# A nanobody against a gamma-glutamylcyclotransferase family protein

The starting design is a nanobody (VHH) that meets its target, a gamma-glutamylcyclotransferase family protein from Verrucomicrobiales, with all three CDR loops and part of its framework. All structures and binding effects described here are computed predictions rather than measurements. Residues are numbered sequentially along each chain, not by an antibody scheme.

Target sequence: MRLFVYGTLKRGLCNHGWMAGQQFIAEARTAPEYRMVDCGGYPGMFAVKLGGVSILGEIWEVDEAGRQKLDILEDVEGGEYALEPVQLMDDNDAAATDGVMEPVYTYIYKWTVVRMPDAGTDWRT

Starting design: QLQLVESGGGLVQAGGSMRLSCAASGTAIINSVGWHRQAPGKQRELVARISSTFIIYDDSVKGRFTISRDNTKNTVYLQMNSLKVEDTAVYYCAARARDPARGGLILKYWGQGTQVTVSS

Modelled complex:
């Protein structure tokens, strides 16, 4: 599956080791339909109808075993994050890769974000 | 390496109060601590969270429950007032913490849970 990562899983960041054995594809950014908050030292991204920004991240090819480990890390069972399709910025070269558009997924933050600090567009810690 | 131990649960009458404690020990540096609950046959749900930058409550407990921490005792508390029968659940402490022994990974840690039973 194709996974967009925007937080601690990115290359050089603290949880990147959980991506071991997976394949980096490209840097990318979301459509301007999202916001990102600081969830206490790690980020949460969620979709908005108004006032969205384009979040910077990376696209990876992740196998089933890798996805299962990442679901544990993101506490999908507990409902903190959910794996959902992400809208990426339209890039004229994206459709030329293999002639078939595959969905790209991301871990969407599902808990309340009220009073959480804005984290901008590029998580660097 | 983080261990979380909940205490303070038990039986209480509706309208009563109870204080839960979550004692943390180990080498991990805590980013945030939350209280969760799971009623029989239901999914576990977030009740409250505290970090250095925010405090968050589920709407069902807002105004009745208060989360706080004592950094000198490495303990997080949940003060539960005006308890209702629907607050009956196993309450779990959970933390997101950075473990320097694991290369600074941010992981989620869970306690074993404490039963809270509210009788009418």
């Amino acid at each position: 599956m194709r996974l967009f990562v925007y937080g601690t899983l990115k290359r050089g960041l603290c949880n990147h080791g959980w991506m071991a054995g997976q394949q980096f594809i490209a840097e990318a950014r979301t459509a301007p339909e999202y916001r990102m908050v600081d969830c206490g030292g790690y980020p949460g991204m969620f979709a908005v109808k108004l006032g969205g920004v384009s979040i910077l991240g990376e696209i990876w090819e992740v196998d089933e075993a890798g996805r299962q480990k990442l679901d544990i890390l993101e506490d999908v069972e507990g409902g903190e994050y959910a794996l959902e399709p992400v809208q990426l910025m339209d890039d004229n070269d994206a459709a030329a890769t293999d002639g078939v558009m595959e969905p790209v997924y991301t871990y969407i933050y599902k808990w309340t974000v009220v009073r959480m600090p804005d984290a901008g567009t590029d998580w660097r810690t | 390496q983080l261990q979380l131990v909940e205490s303070g649960g038990g039986l209480v009458q509706a309208g009563g109060s109870m204080r839960l404690s979550c004692a943390a020990s180990g080498t991990a540096i805590i980013n945030s601590v939350g209280w969760h609950r799971q009623a029989p046959g239901k999914q576990r749900e977030l009740v409250a969270r505290i970090s250095s930058t925010f405090i968050i409550y589920d709407d069902s407990v807002k105004g009745r429950f208060t989360i706080s921490r004592d950094n000198t005792k490495n303990t997080v508390y949940l003060q539960m007032n005006s308890l209702k029968v629907e607050d009956t659940a196993v309450y779990y402490c959970a933390a997101r913490a950075r473990d320097p022994a694991r290369g600074g990974l941010i992981l989620k840690y869970w306690g074993q849970g404490t039963q809270v039973t509210v009788s009418s």

In CDR3, binder Arg96 and Lys108 face the acidic patch of target Asp75 and Glu80, while binder residues 105 to 107 lie along target Cys14, Asn15 and Trp18. CDR1 and CDR2 meet the target loop from Cys39 to Tyr42, CDR2 also reaches target Met116, and the framework rests on target Trp111. Each round compares a variant of the binder with the incumbent, the best design so far.

## Round 1: p.Gly104Met

The CDR3 change p.Gly104Met leaves predicted affinity about the same and is not kept. Methionine, like glycine, only grazes target Cys14, and binder Arg98 stops packing against that residue. The added side chain apparently finds little to hold.

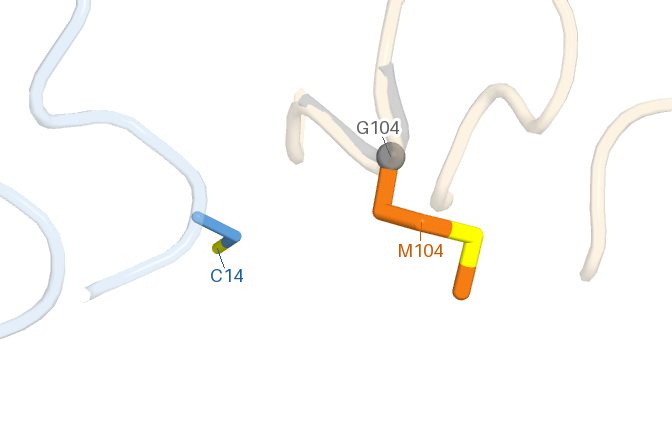
The change p.Gly104Met beside target Cys14, with the old side chain in gray, the new one in orange and the target in blue. These views use one predicted model apiece and draw its polar contacts as dashes; the description keeps to bonds found in a majority of the models.

## Round 2: p.Arg96Ser and p.Arg98Asn

Together, p.Arg96Ser and p.Arg98Asn in CDR3 rank far lower, so the incumbent stays. In the incumbent, Arg96 packs against target Tyr42, hydrogen-bonds to the backbone of target Leu73 and forms a salt bridge with target Glu80, while Arg98 touches target Cys14. The variant cannot be placed reliably, so its contacts are unknown, and this round cannot separate the two changes.

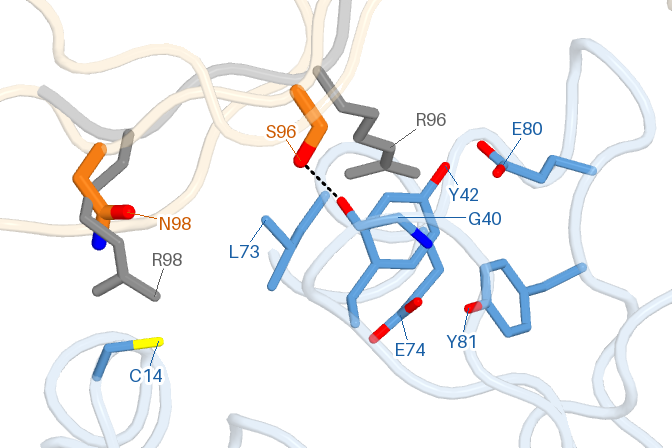
The changes p.Arg96Ser and p.Arg98Asn near target Cys14, Tyr42, Leu73 and Glu80.

## Round 3: p.Ser32Val

In CDR1, p.Ser32Val is predicted to strengthen binding and is carried forward. Serine scarcely reaches target Cys39 and Tyr42, whereas valine packs against Tyr42, suggesting that a small nonpolar group suits this loop. Binder Arg49 also trades its hydrogen bond to the backbone of target Cys39 for a salt bridge with target Glu80, which may contribute.

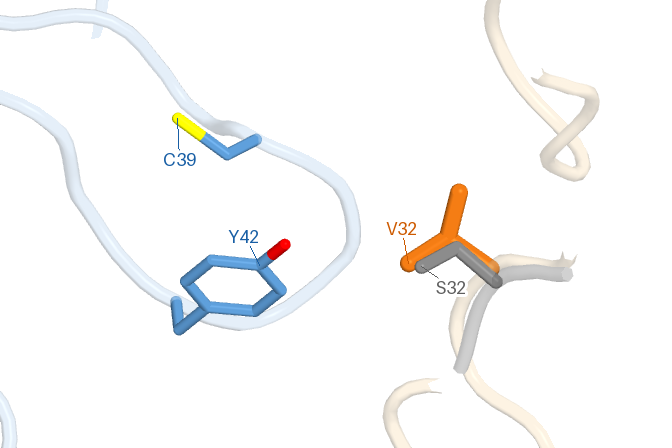
The change p.Ser32Val beside target Cys39 and Tyr42.

## Round 4: p.Phe54Asn

With p.Phe54Asn in CDR2, the design ranks about level with the incumbent, which stays. Phenylalanine lies against target Cys39 and Met116; asparagine merely brushes target Arg115 and Met116. Binder Val32 and Arg49 lose their contacts with target Tyr42, and Arg49 returns from target Glu80 to the backbone of target Cys39. These losses do not explain the unchanged rank.

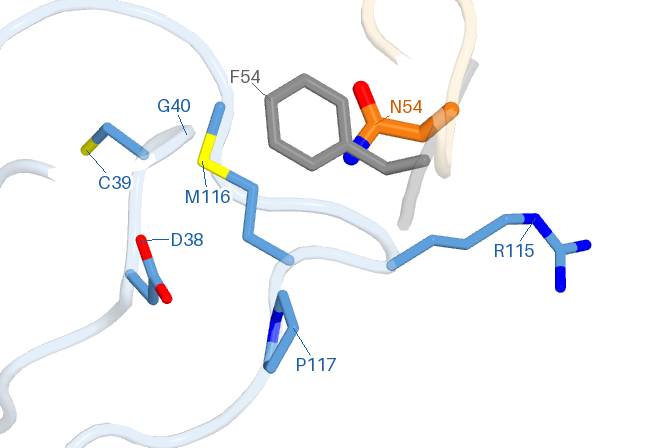
The change p.Phe54Asn near target Cys39, Arg115 and Met116.

## Round 5: p.Phe54Trp

Predicted affinity increases with p.Phe54Trp, which joins the incumbent. Tryptophan keeps the same partners, target Cys39 and Met116, and its broader ring may cover these sulfur-containing residues more fully. Meanwhile, binder Val32 shifts from target Tyr42 to Gly40.

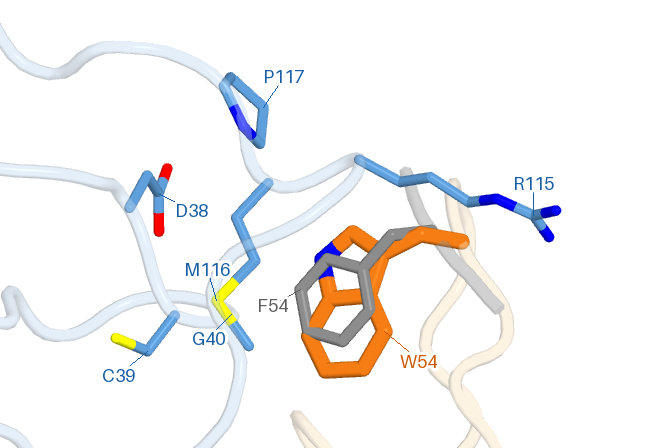
The change p.Phe54Trp near target Cys39, Gly40 and Met116.

## Round 6: p.Arg96Tyr

The p.Arg96Tyr variant is far less likely to bind, by the model, and is set aside. No dependable binding geometry emerges for it. Tyrosine is large but neutral, so it probably cannot replace an arginine that pairs with target Glu80 while also engaging target Tyr42 and the Leu73 backbone.

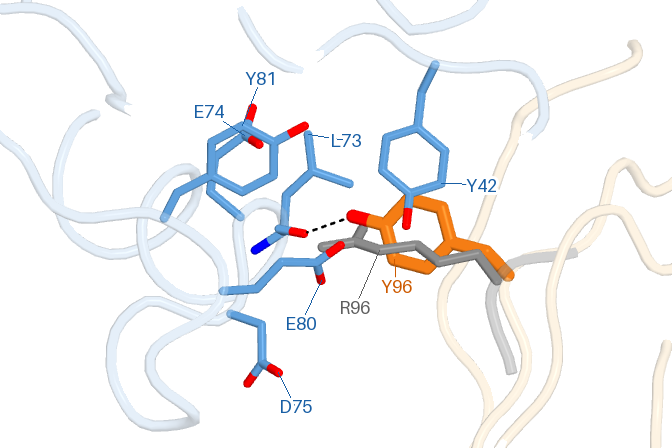
The change p.Arg96Tyr among target Tyr42, Leu73 and Glu80.

## Round 7: p.Arg49Leu and p.Lys108Tyr

Combining p.Arg49Leu in CDR2 with p.Lys108Tyr in CDR3 is predicted to destabilize the complex greatly, and neither is kept. Leucine still touches target Trp111 but lacks arginine's hydrogen bonds to target Tyr42 and Tyr109 and its salt bridge to Glu80. Tyrosine still packs against target Asp75 and hydrogen-bonds to Glu80, but lysine's salt bridges to both are gone.

Removing positive charge from this acidic patch is a plausible cause, despite a new salt bridge from binder Arg44 to target Asp75. Neither change is tested alone.

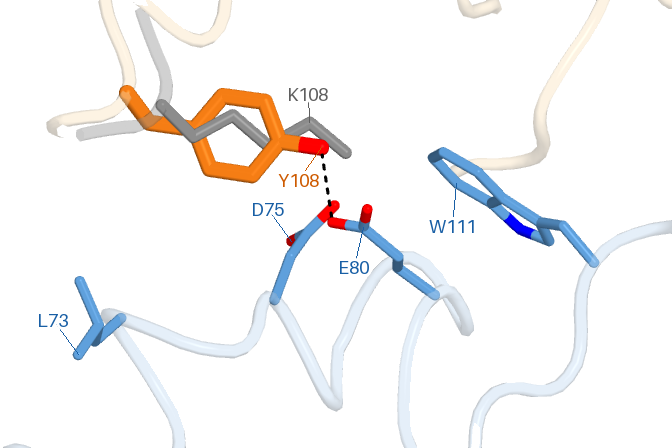
The change p.Lys108Tyr near target Asp75, Glu80 and Trp111.

## Round 8: p.Ile106Trp

In CDR3, p.Ile106Trp is predicted to weaken binding sharply, and isoleucine stays. Isoleucine packs against target Cys14 and Tyr42, with a backbone hydrogen bond to target Asn15. Tryptophan loses Tyr42 but adds packing on target Asn15 and Gly41 and a backbone hydrogen bond to target Trp18, which binder Leu105 now touches too. Extra contacts need not help: the bulky ring may fit poorly here.

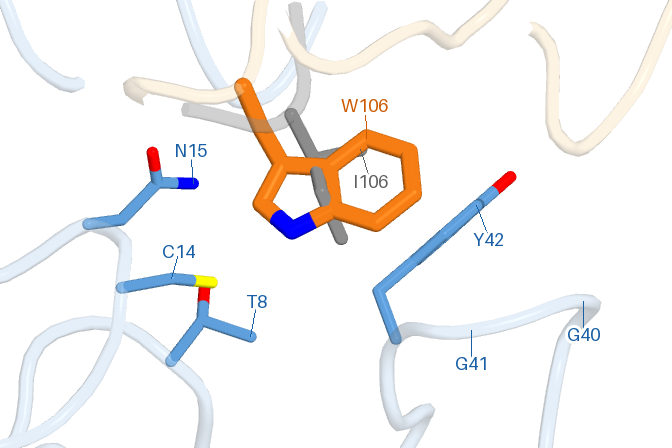
The change p.Ile106Trp among target Cys14, Asn15, Gly41 and Tyr42.

## Round 9: p.Ile106Val

The change p.Ile106Val makes little difference to predicted affinity and is not adopted. Valine gives up target Cys14 but preserves the packing on target Tyr42 and the backbone bond to Asn15. A compact, branched side chain that reaches Tyr42 seems sufficient.

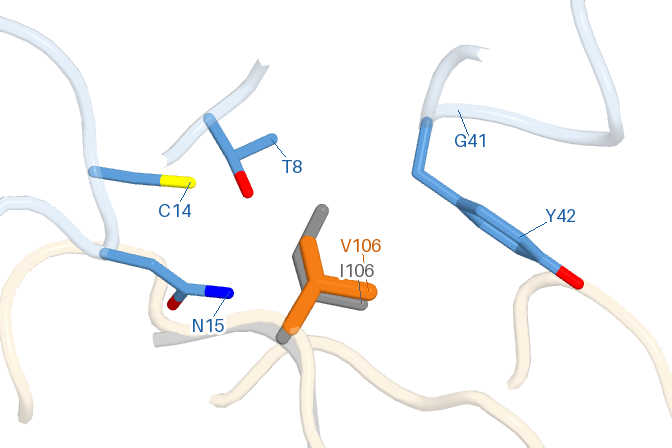
The change p.Ile106Val beside target Cys14, Asn15 and Tyr42.

## Round 10: p.Arg49Asn and p.Leu105Phe

The pair p.Arg49Asn and p.Leu105Phe is predicted to stabilize the complex, and both are carried forward. In CDR3, leucine touches only target Asn15, while phenylalanine extends to Gly17 and Trp18 in a target helix. In CDR2, asparagine drops arginine's polar contacts and hardly reaches target Trp111, and binder Ile56 leaves target Met116.

The added aromatic packing may outweigh these losses, although neither change is isolated. Arg49 is evidently replaceable in this setting, which hints that losing Lys108 matters in round 7.

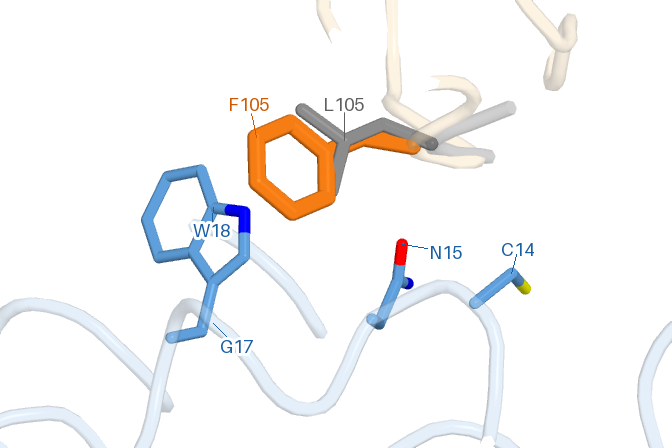
The change p.Leu105Phe beside target Asn15, Gly17 and Trp18.

## Round 11: p.Trp54Phe

The reversal p.Trp54Phe ranks about the same, so tryptophan remains. Phenylalanine keeps target Cys39 and Met116 and adds Gly40, while the incumbent's backbone hydrogen bond from binder Ile55 to target Arg115 disappears. Tryptophan's earlier advantage may depend on the surrounding sequence.

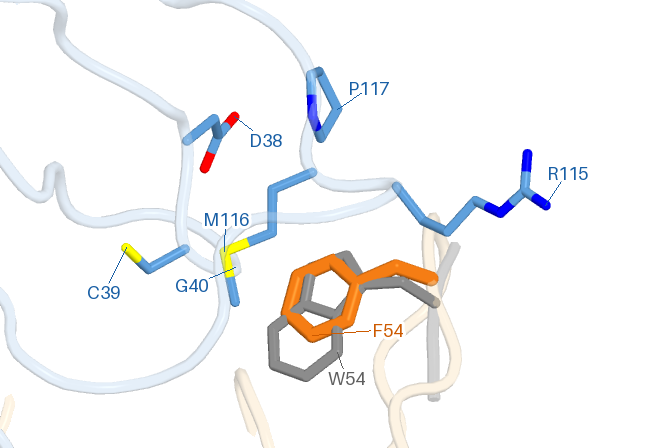
The change p.Trp54Phe near target Cys39, Gly40, Arg115 and Met116.

## Round 12: p.Val32Leu

Predicted affinity decreases steeply with p.Val32Leu, which is discarded. Valine rests on target Gly40, whereas leucine lies against target Tyr42, and binder Ile55 loses its bond to target Arg115. The contacts alone do not explain the drop, since valine also touches Tyr42 in round 3 and round 11 tolerates losing that bond. Leucine's extra length may crowd the loop.

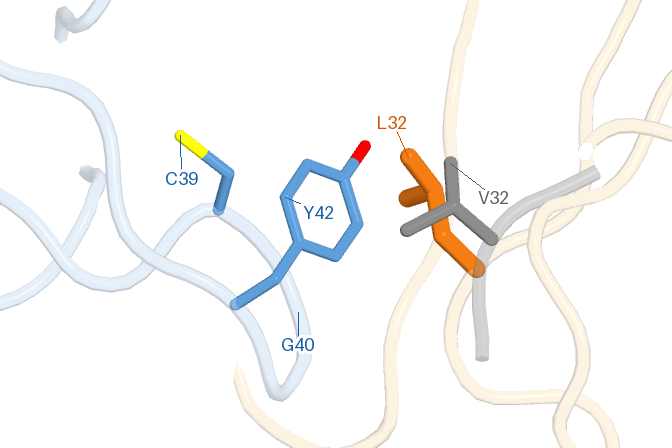
The change p.Val32Leu beside target Cys39, Gly40 and Tyr42.

## Round 13: p.Phe105Leu and p.Ile106Trp

With p.Phe105Leu and p.Ile106Trp, the design ranks far lower, and the incumbent stands. Leucine loses target Gly17 and Trp18, and tryptophan loses target Cys14 and Tyr42, leaving both on target Asn15. The bond from binder Ile55 to target Arg115 also goes. Round 8 suggests that tryptophan could account for the drop, but leucine's share is unknown.

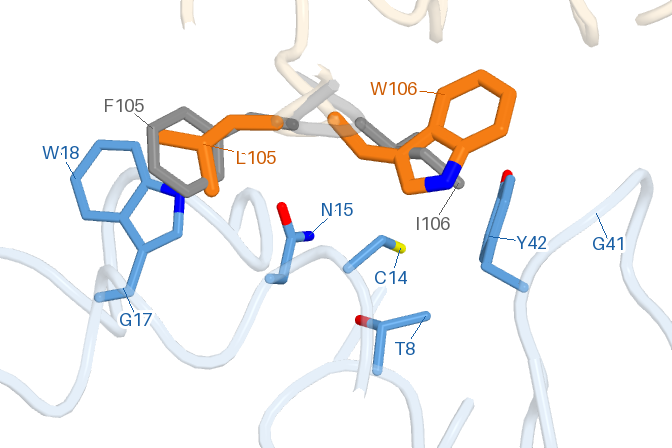
The changes p.Phe105Leu and p.Ile106Trp near target Cys14, Asn15, Trp18 and Tyr42.

## Round 14: p.Gly104Tyr

Predicted binding is essentially unaltered by p.Gly104Tyr, and glycine is retained. Either residue only skims target Cys14, and the variant lacks the bond from binder Ile55 to target Arg115. As with methionine, the side chain appears to sit at the margin of the interface.

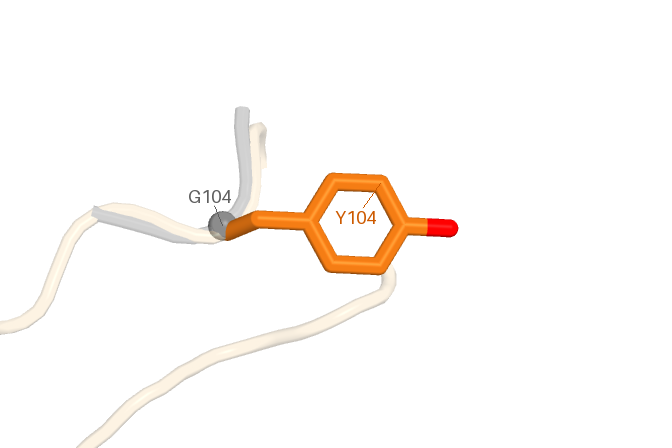
The change p.Gly104Tyr, with no target residue close enough to be drawn.

## Round 15: p.Arg96Ala

The change p.Arg96Ala is predicted to weaken binding greatly and is not kept. Alanine still touches target Tyr42 but loses the hydrogen bond to target Leu73 and the salt bridge to Glu80. Binder Ile55 also releases target Arg115. Packing alone seems inadequate, which points to arginine's charged tip as the important feature.

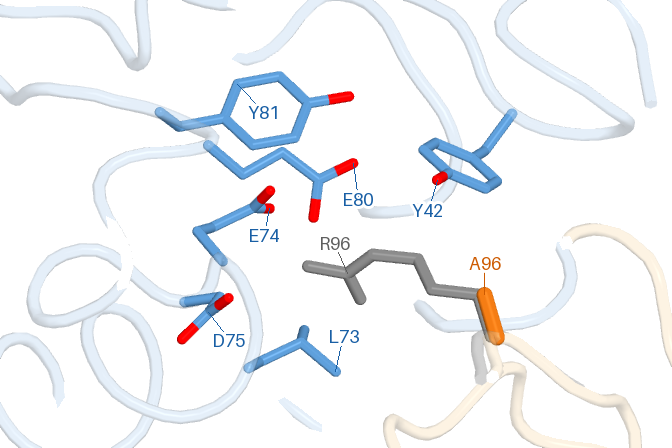
The change p.Arg96Ala among target Tyr42, Leu73 and Glu80.

## Round 16: p.Leu107Val

In CDR3, p.Leu107Val ranks on a par with the incumbent, so leucine stays. Both side chains pack against target Trp18, and valine also touches target Leu73. Either aliphatic group appears adequate for this nonpolar surface.

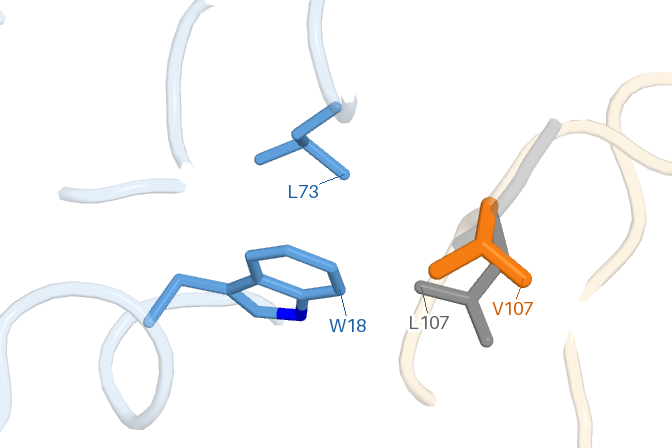
The change p.Leu107Val beside target Trp18 and Leu73.

## The final design

The best design carries p.Ser32Val, p.Arg49Asn, p.Phe54Trp and p.Leu105Phe. It ranks far higher than the start, and its interface is predicted with confidence.

Final design: QLQLVESGGGLVQAGGSMRLSCAASGTAIINVVGWHRQAPGKQRELVANISSTWIIYDDSVKGRFTISRDNTKNTVYLQMNSLKVEDTAVYYCAARARDPARGGFILKYWGQGTQVTVSS

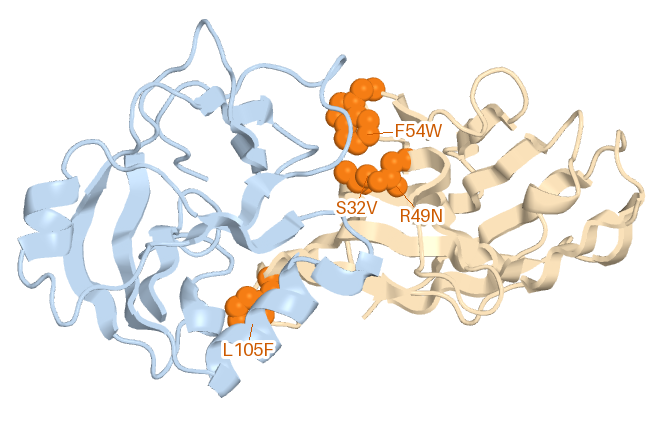
The whole final complex, with the target in pale blue, the binder in pale orange and side chains that differ from the start as orange spheres.

## What this target wants from a binder

The predictions favor positive charge facing target Asp75 and Glu80. The evidence is strongest for binder Arg96, since every variant without it ranks far lower. Keeping binder Lys108 also looks prudent, though it is only changed in a pair.

They also favor nonpolar side chains of the proper size: valine at binder position 32 against the loop around target Gly40, and isoleucine or valine at 106 against target Tyr42. Target Trp18 accepts leucine or valine at binder position 107, with phenylalanine at 105 favored in combination with Asn49. Tryptophan at 54 suits target Cys39 and Met116, though phenylalanine matches it in the final setting. Binder Asn31 bonds to target Gly40, and binder His36 and Leu46 cover target Trp111, but these positions are untested.

By the model, a binder should avoid stripping charge from the residues facing the acidic patch, lengthening position 32 to leucine, or placing tryptophan at 106. Enlarging position 104 brings no predicted benefit.